# Antibody Recognition of a RidA Family Protein

The target was a RidA family protein from Pedobacter: MDFKQTTMKKVKKSLLLLTLILFCSQAFAQQPAKAKKPFRDAVQAGGLLFVSGQLGLNSLVQGKDSFRDEVRNALGNVERILHENGLSLKNVVKVTVYLKKPKQFDVFNEVYLQQFSDPFPARTCVIVKDLVRHANIEISVVASTP

The starting antibody Fv, with its heavy (HC) and light (LC) chains each numbered sequentially, was: VH: QVQLQESGPGLVKPSETLSLTCTVSGFSLSLFGIHWVRQAPGKGLEWLGVIYRDRDTSYNTPFTSRLTISVDTSKNQFSLKLSSVTAADTAVYYCARLATGFGGHWGQGTLVTVSS VL: EIVLTQSPDFQSVTPKEKVTITCRASQSVLFLLHWYQQKPDQSPKLLIKHASELESGIPSRFSGSGSGTDFTLTINSLEAEDAATYYCQQYYTSLETFGQGTKLEIK

Computed backbone of the complex, before any changes:
């Protein structure tokens, strides 16, 4: 019985490790399947690409906020999605910007002008009461496809 | 056309304060941050700092105790003050509107020599 | 602080050659990187903004690519006038930095 008990203990430890590895592998695989969210990052229709609203809360450290960094991150996320679809900021024809405070508009413009150039897209910029996850900016774009 | 022009004394004595002015025309300063960059003879570009329209500033770490960048938006003028200068501060000093959607523009630079 | 490391530091090049200069960031800067050209005794001149956007008036033989930590400036058919020092610059954080420079000389 001692041999079988020791063997069963080793088998249980191995099964626990395998279960943990499989559990981590399934959690990792389920992360790619997170496409069950009720929207896509981008949708093409009628010669246009519609990019979902992007936040800029990537790896920012809370309590050490830089609104400029948040704007750069939000625009960076838009640009990443455009590049995944074979486009760049030069293809953007409409920008929609949601801010929380009027005083953020000028800082947003400074960063925006670092990344957009002539010909400029059409733009809407509005002040809202709040944004999801308490972001300070959300940006969506529409781009033309060649 | 956007133009930036640095001005100030070409010679500064050690331990004194280097003071430069950048005059900008062609666009409102209220839309853009203005950067100061220097280049010692035979060396690379060294970023000193920036001031934005909301007067927010960022300074390169070695200069935080000696450098002041300011703006007078009514005169379209930016100022740089670097205190307690040494021979190591001899360089060409540039003010610049680093890349924007309206382009990137550098001043012509002004040589400041720190010498007794 | 984000360190930008350019490669090579120096290169002798032949006209009509394709030349590639790299810039590696110590952490991701997304697409927030510019390229500058500086000829002897001149102010730096913007070549490429936002990693890949050619500045107005810059010859089309210049191109930029990359994102994140790895960026490339390419000169597809080198001209003699392209002999200069080239700098990358990141603006991802408020503490902006330049690369150390890459000097190109004509053989």
């Amino acid at each position: 019985m001692d041999f079988k008990q020791t063997t069963m203990k080793k088998v249980k430890k191995s099964l626990l490790l395998l279960t943990l590895i499989l559990f981590c592998s399934q959690a990792f695989a389920q992360q790619p399947a997170k496409a069950k969210k009720p929207f896509r990052d981008a949708v093409q229709a009628g010669g246009l690409l519609f990019v979902s609203g992007q936040l800029g809360l990537n790896s920012l450290v809370q309590g050490k906020d830089s609104f400029r960094d948040e704007v750069r991150n939000a625009l960076g996320n838009v640009e990443r999605i455009l590049h995944e679809n074979g486009l760049s900021l030069k293809n953007v024809v409409k920008v929609t910007v949601y801010l929380k405070k009027p005083k953020q508009f000028d800082v947003f413009n400074e960063v925006y002008l670092q990344q957009f150039s002539d010909p400029f897209p059409a733009r809407t910029c509005v002040i809202v009461k709040d944004l999801v996850r308490h972001a300070n900016i959300e940006i969506s774009v529409v781009a033309s496809t060649p | 056309q956007v133009q930036l022009q640095e001005s100030g004394p070409g010679l500064v004595k050690p331990s004194e304060t280097l003071s430069l002015t950048c005059t900008v025309s062609g666009f409102s300063l209220s839309l853009f941050g203005i950067h100061w960059v220097r280049q010692a003879p035979g060396k690379g570009l060294e970023w000193l700092g920036v001031i934005y329209r909301d007067r927010d500033t960022s300074y390169n770490t070695p200069f935080t105790s000696r450098l002041t960048i300011s703006v007078d938006t009514s005169k379209n003028q930016f100022s740089l003050k670097l205190s307690s200068v040494t021979a190591a501060d001899t360089a060409v000093y540039y003010c610049a509107r680093l890349a924007t959607g309206f382009g990137g523009h550098w001043g012509q630079g002004t040589l400041v020599t720190v010498s007794s | 602080e984000i360190v930008l490391t350019q490669s090579p530091d120096f290169q002798s090049v032949t006209p009509k050659e394709k030349v590639t200069i790299t810039c590696r960031a110590s952490q991701s800067v997304l697409f927030l990187l510019h390229w500058y050209q500086q000829k002897p005794d001149q102010s730096p001149k913007l070549l490429i903004k936002h990693a890949s956007e050619l500045e107005s008036g810059i010859p089309s033989r210049f191109s930029g690519s990359g994102s994140g930590t790895d960026f490339t400036l390419t000169i597809n058919s080198l001209e003699a006038e392209d002999a200069a020092t080239y700098y990358c610059q990141q603006y991802y954080t408020s503490l902006e930095t330049f690369g150390q420079g890459t000097k190109l000389e004509i053989k």

All structures and outcomes described here were predicted by computer rather than measured, and real binding may differ.

## The edges and center of the interface

The first variant, HC D56->W + LC L32->E, was strongly disfavored by the calculation, leaving the starting design as the baseline. HC D56 had formed a salt bridge with target R68, while LC L32 had rested against target R72 and Q115. The variant could not be placed reliably on the target. Tryptophan cannot supply a salt bridge, and glutamate put a charge at a packed position, so either mutation may have been responsible.

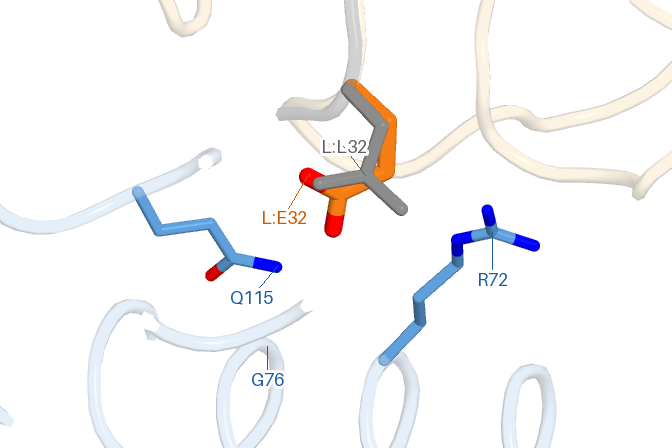
LC L32->E laid onto the baseline pose, with the old side chain in gray, the new one in orange, and target R72, G76 and Q115 in blue. Throughout, dashed lines are the polar contacts of just the one model drawn; only those that persist from model to model count as bonds in the text.

HC F32->M was expected to bind about as well as the baseline and was not kept. The phenylalanine in CDR-H1 had lain against target L113, whereas methionine only grazed target E110. Elsewhere, HC T100 came to rest on L113 and LC E96 gained a salt bridge with target R72, which may have offset the loss of the ring.

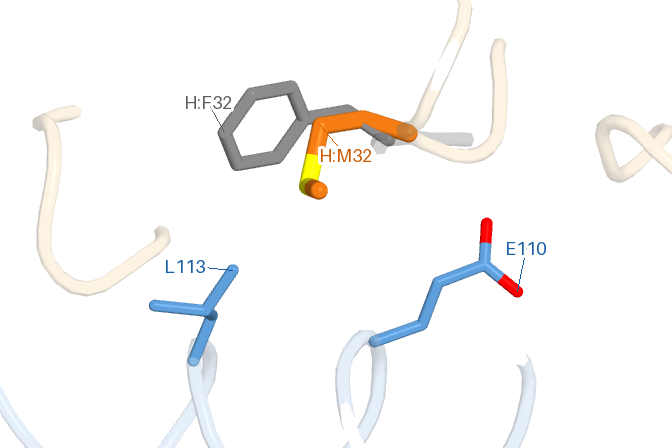
HC F32->M beside target E110 and L113.

With HC G101->I, the antibody was expected to be a much weaker binder, and glycine stayed. The backbone of this CDR-H3 residue had been hydrogen-bonded to the backbone of target L113. No dependable pose emerged with isoleucine. Such a close approach of main chains probably left little room for a side chain, or required a conformation that glycine adopts most easily.

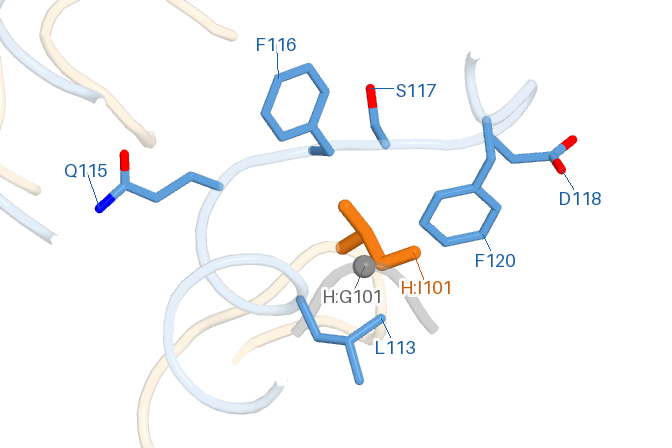
HC G101->I with target L113, Q115, F116, S117, D118 and F120.

## The CDR2 loops and the target backbone

The calculation strongly favored HC R53->S, which became the baseline. The arginine in CDR-H2 had lain against target D106 and formed a salt bridge with it, while its backbone hydrogen-bonded to target E110. Serine gave up D106, kept the backbone bond and added a side-chain hydrogen bond to E110. HC L31 also gained packing against target N109, and HC D54 against target V107. The smaller residue apparently let the heavy-chain loops settle against this helix, a fit worth more than the salt bridge.

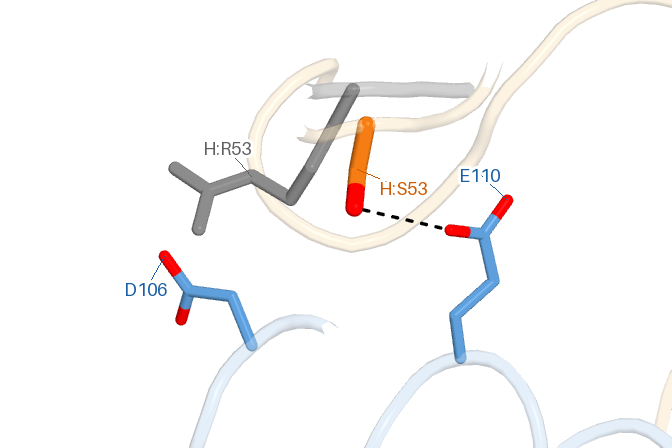
HC R53->S beside target D106 and E110.

HC S53->K + LC E53->M was expected to be a far weaker binder and was set aside. Lysine removed the hydroxyl that had bonded to target E110. Methionine replaced a CDR-L2 glutamate that had leaned on target K90 and hydrogen-bonded to target S117. The variant's binding position was uncertain, and the return of a long side chain at HC 53 could not be separated from the loss of the light-chain carboxylate.

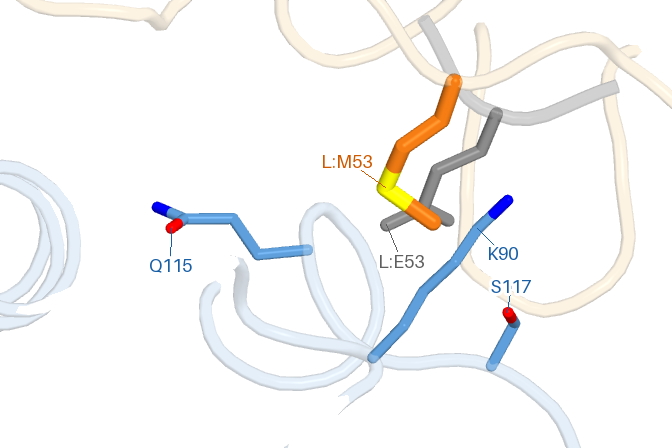
LC E53->M near target K90, Q115 and S117.

HC G101->R was heavily disfavored by the calculation, so the baseline stood. Glycine's backbone bond to target L113 gave way to a complex with no well-defined arrangement. Arginine and isoleucine differ greatly in chemistry, which suggested that the loss of glycine itself was the difficulty.

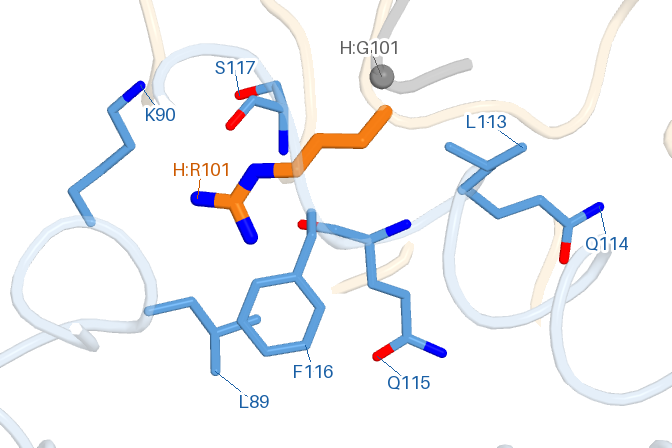
HC G101->R laid onto the baseline pose, among target L89, K90 and L113 through S117.

## Around target Q114 and E110

LC Y92->A + LC E96->W was expected to be a stronger binder, and both CDR-L3 mutations were carried forward. LC Y92 had made a backbone hydrogen bond to target R72, whereas alanine only brushed target V61 and R72. LC E96 had lacked a consistent partner, but tryptophan laid its ring against target Q114.

CDR-H3 gained hydrogen bonds as well, from the HC L98 backbone to Q114 and from HC T100 to the backbones of target L113 and Q114. Filling the space beside Q114 plausibly steadied this region, although neither mutation was tried alone.

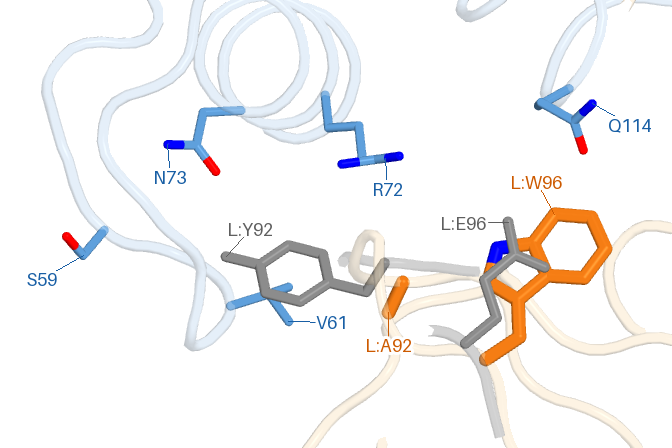
LC Y92->A + LC E96->W with target S59, V61, R72, N73 and Q114.

The calculation strongly disfavored HC G33->Y, and it was dropped. This CDR-H1 glycine had hydrogen-bonded through its backbone to target E110. With tyrosine, the antibody found no convincing position, possibly because the ring obstructed the close approach that this bond needed.

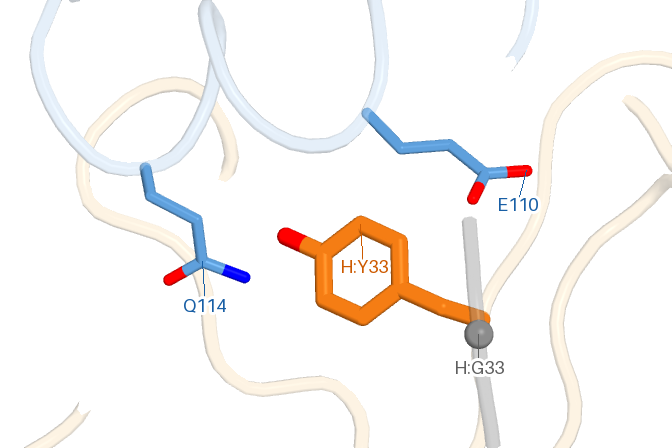
HC G33->Y beside target E110 and Q114.

HC Y52->K + LC W96->N was expected to bind much more weakly and was not retained. HC Y52 had packed against target R68 and E110, and LC W96 against target Q114. The replacements could not be assigned trustworthy contacts. Both mutations removed broad aromatic surfaces, and lysine also brought a positive charge to a position near R68. Any of these changes could have contributed.

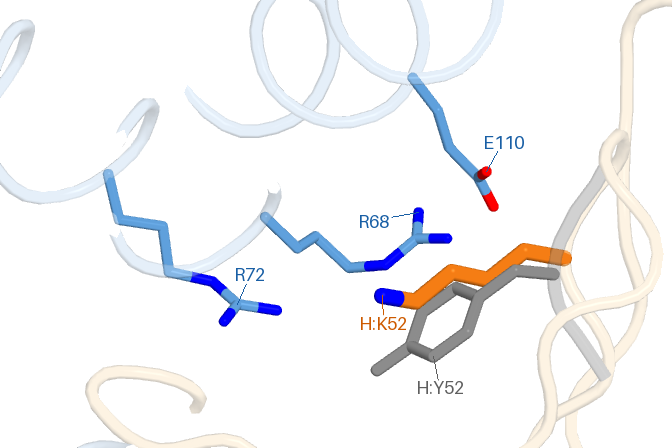
HC Y52->K laid onto the baseline pose, near target R68, R72 and E110.

## The CDR1 loops and the target's arginines

HC L31->F + LC L32->N was favored by the calculation and became the baseline. HC L31 had touched target N109 and L113, while phenylalanine packed against N109 alone. On the light chain, asparagine turned a packing contact with target Q115 into a hydrogen bond, and LC H50 also gained a hydrogen bond to Q115. Polar partners probably suited this glutamine better than leucine had, but the larger heavy-chain ring may have contributed too.

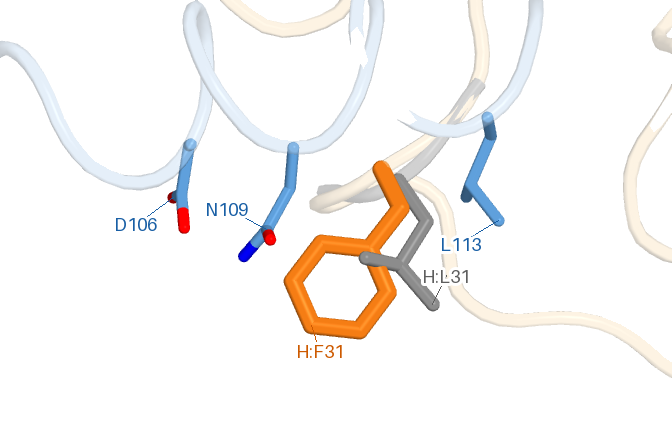
HC L31->F with target D106, N109 and L113.

For HC Y52->R + LC F31->L, the expectation was a much weaker binder, and the baseline was unchanged. Arginine still packed against target R68 and E110, but its positive charge lay close to target R68 and R72. Leucine kept the phenylalanine's contacts with target E79 and H83. Elsewhere, HC G33 lost its bond to E110, HC T100 its packing with target Q115, and LC L30 its contact with target G76. Charge repulsion was a plausible cause, consistent with the earlier lysine variant at HC 52, though the smaller light-chain residue could not be excluded.

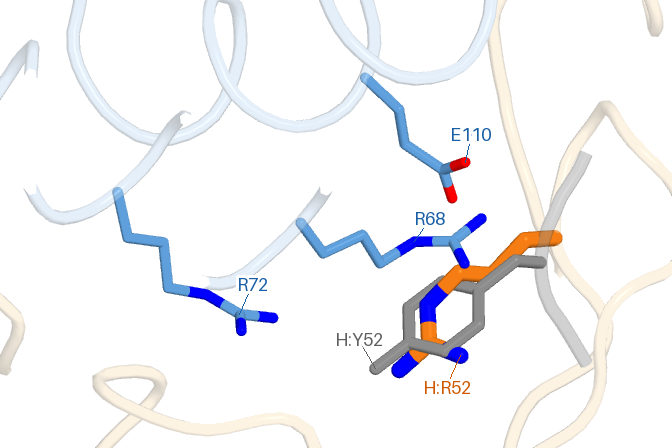
HC Y52->R beside target R68, R72 and E110.

HC D54->P + LC N32->D was sharply disfavored by the calculation and discarded. HC D54 had formed a salt bridge with target R68 and touched target V107, while LC N32 had hydrogen-bonded to target Q115. The variant's pose remained unresolved. Proline removed a complementary charge and may have distorted CDR-H2, while aspartate replaced an amide with a charged group that cannot ordinarily donate a hydrogen bond.

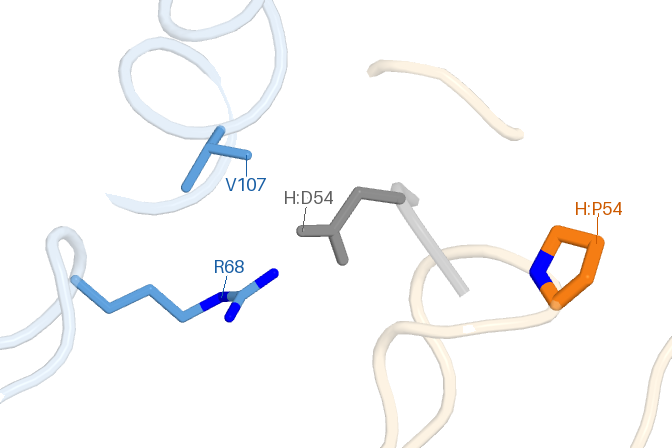
HC D54->P laid onto the baseline pose, near target R68 and V107.

## CDR-H3 at the end of the target helix

HC G101->R, now made in the updated baseline, was again expected to be a far weaker binder and was not kept. Glycine had bonded to the backbones of target L113 and F116. Arginine instead formed a salt bridge with target E79, bonded to the backbones of target Q114 and Q115, and packed against Q115. However, the antibody shifted, losing the backbone bonds from HC S53 to target E110 and from HC T100 to L113, along with the contact between HC D54 and target V107. Making room for the side chain seemingly cost more than its new contacts returned.

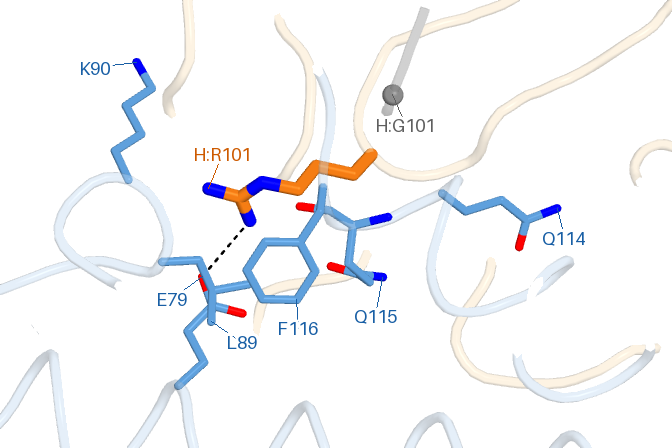
HC G101->R, with the baseline antibody laid onto the new pose, among target E79, L89, K90, Q114, Q115 and F116.

The calculation strongly disfavored HC S53->Q + HC T100->Y, and neither mutation was adopted. Glutamine lay against target D106 and E110 but lacked serine's hydrogen bonds to E110. Tyrosine kept the backbone bond to target L113 and extended its packing to target F116 and S117, but lost threonine's bond to the backbone of target Q114. HC G33 also lost its bond to E110, and packing disappeared between HC D54 and target V107 and between LC H50 and target Q115. The larger side chains appeared to trade well-placed hydrogen bonds for surface contact, although their separate effects were unknown.

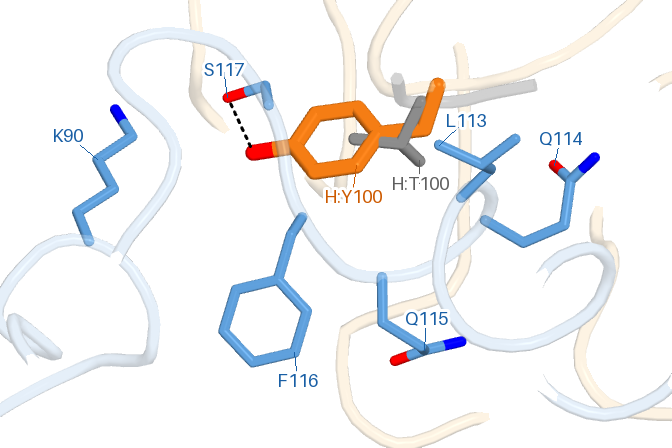
HC T100->Y with target K90 and L113 through S117.

## The interface as a whole

The best design carried HC L31->F + HC R53->S + LC L32->N + LC Y92->A + LC E96->W. Its interface was confidently modelled, and it was expected to be a much stronger binder than the starting antibody.

Its sequence was: VH: QVQLQESGPGLVKPSETLSLTCTVSGFSLSFFGIHWVRQAPGKGLEWLGVIYSDRDTSYNTPFTSRLTISVDTSKNQFSLKLSSVTAADTAVYYCARLATGFGGHWGQGTLVTVSS VL: EIVLTQSPDFQSVTPKEKVTITCRASQSVLFNLHWYQQKPDQSPKLLIKHASELESGIPSRFSGSGSGTDFTLTINSLEAEDAATYYCQQYATSLWTFGQGTKLEIK

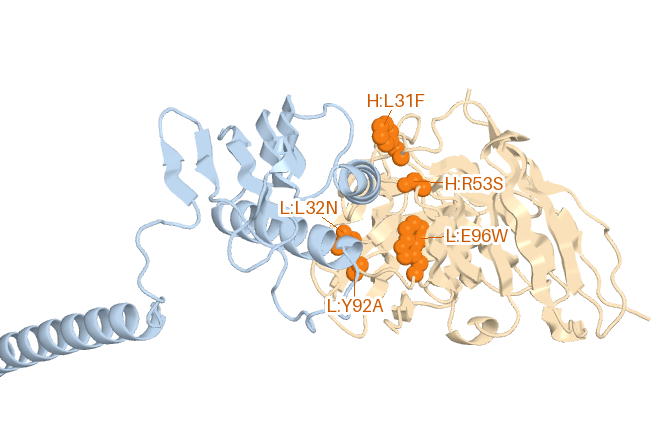
The final complex, with the target in pale blue, the antibody in pale orange and the side chains that differ from the start as orange spheres.

The predictions favored small residues where the heavy chain met the target from E110 to F116. Glycine at HC 33 and HC 101 made backbone hydrogen bonds, supported by the short, hydroxyl-bearing HC S53 and HC T100. Aromatic side chains surrounded this center: HC F31 on target N109, HC F102 on target L113 and F120, and LC Y91 and LC W96 on target Q114. HC F32 also covered L113, although methionine was tolerated in its place.

Farther out, the favored design met target R68 with acidic residues at HC 54 and HC 56 and a neutral ring at HC 52. It offered target Q115 polar partners in LC N32 and LC H50, and target K90 and S117 a carboxylate at LC 53. Several of these preferences rested on paired mutations or on modelled contacts alone, and so were less certain.

The calculation argued most directly against bulk at HC 33 or HC 101 and a long side chain at HC 53. Paired variants also cautioned against positive charge at HC 52, negative charge at LC 32 and removal of the acids facing target R68. In these predictions, a salt bridge did not make up for a poorer fit across the neighboring loops.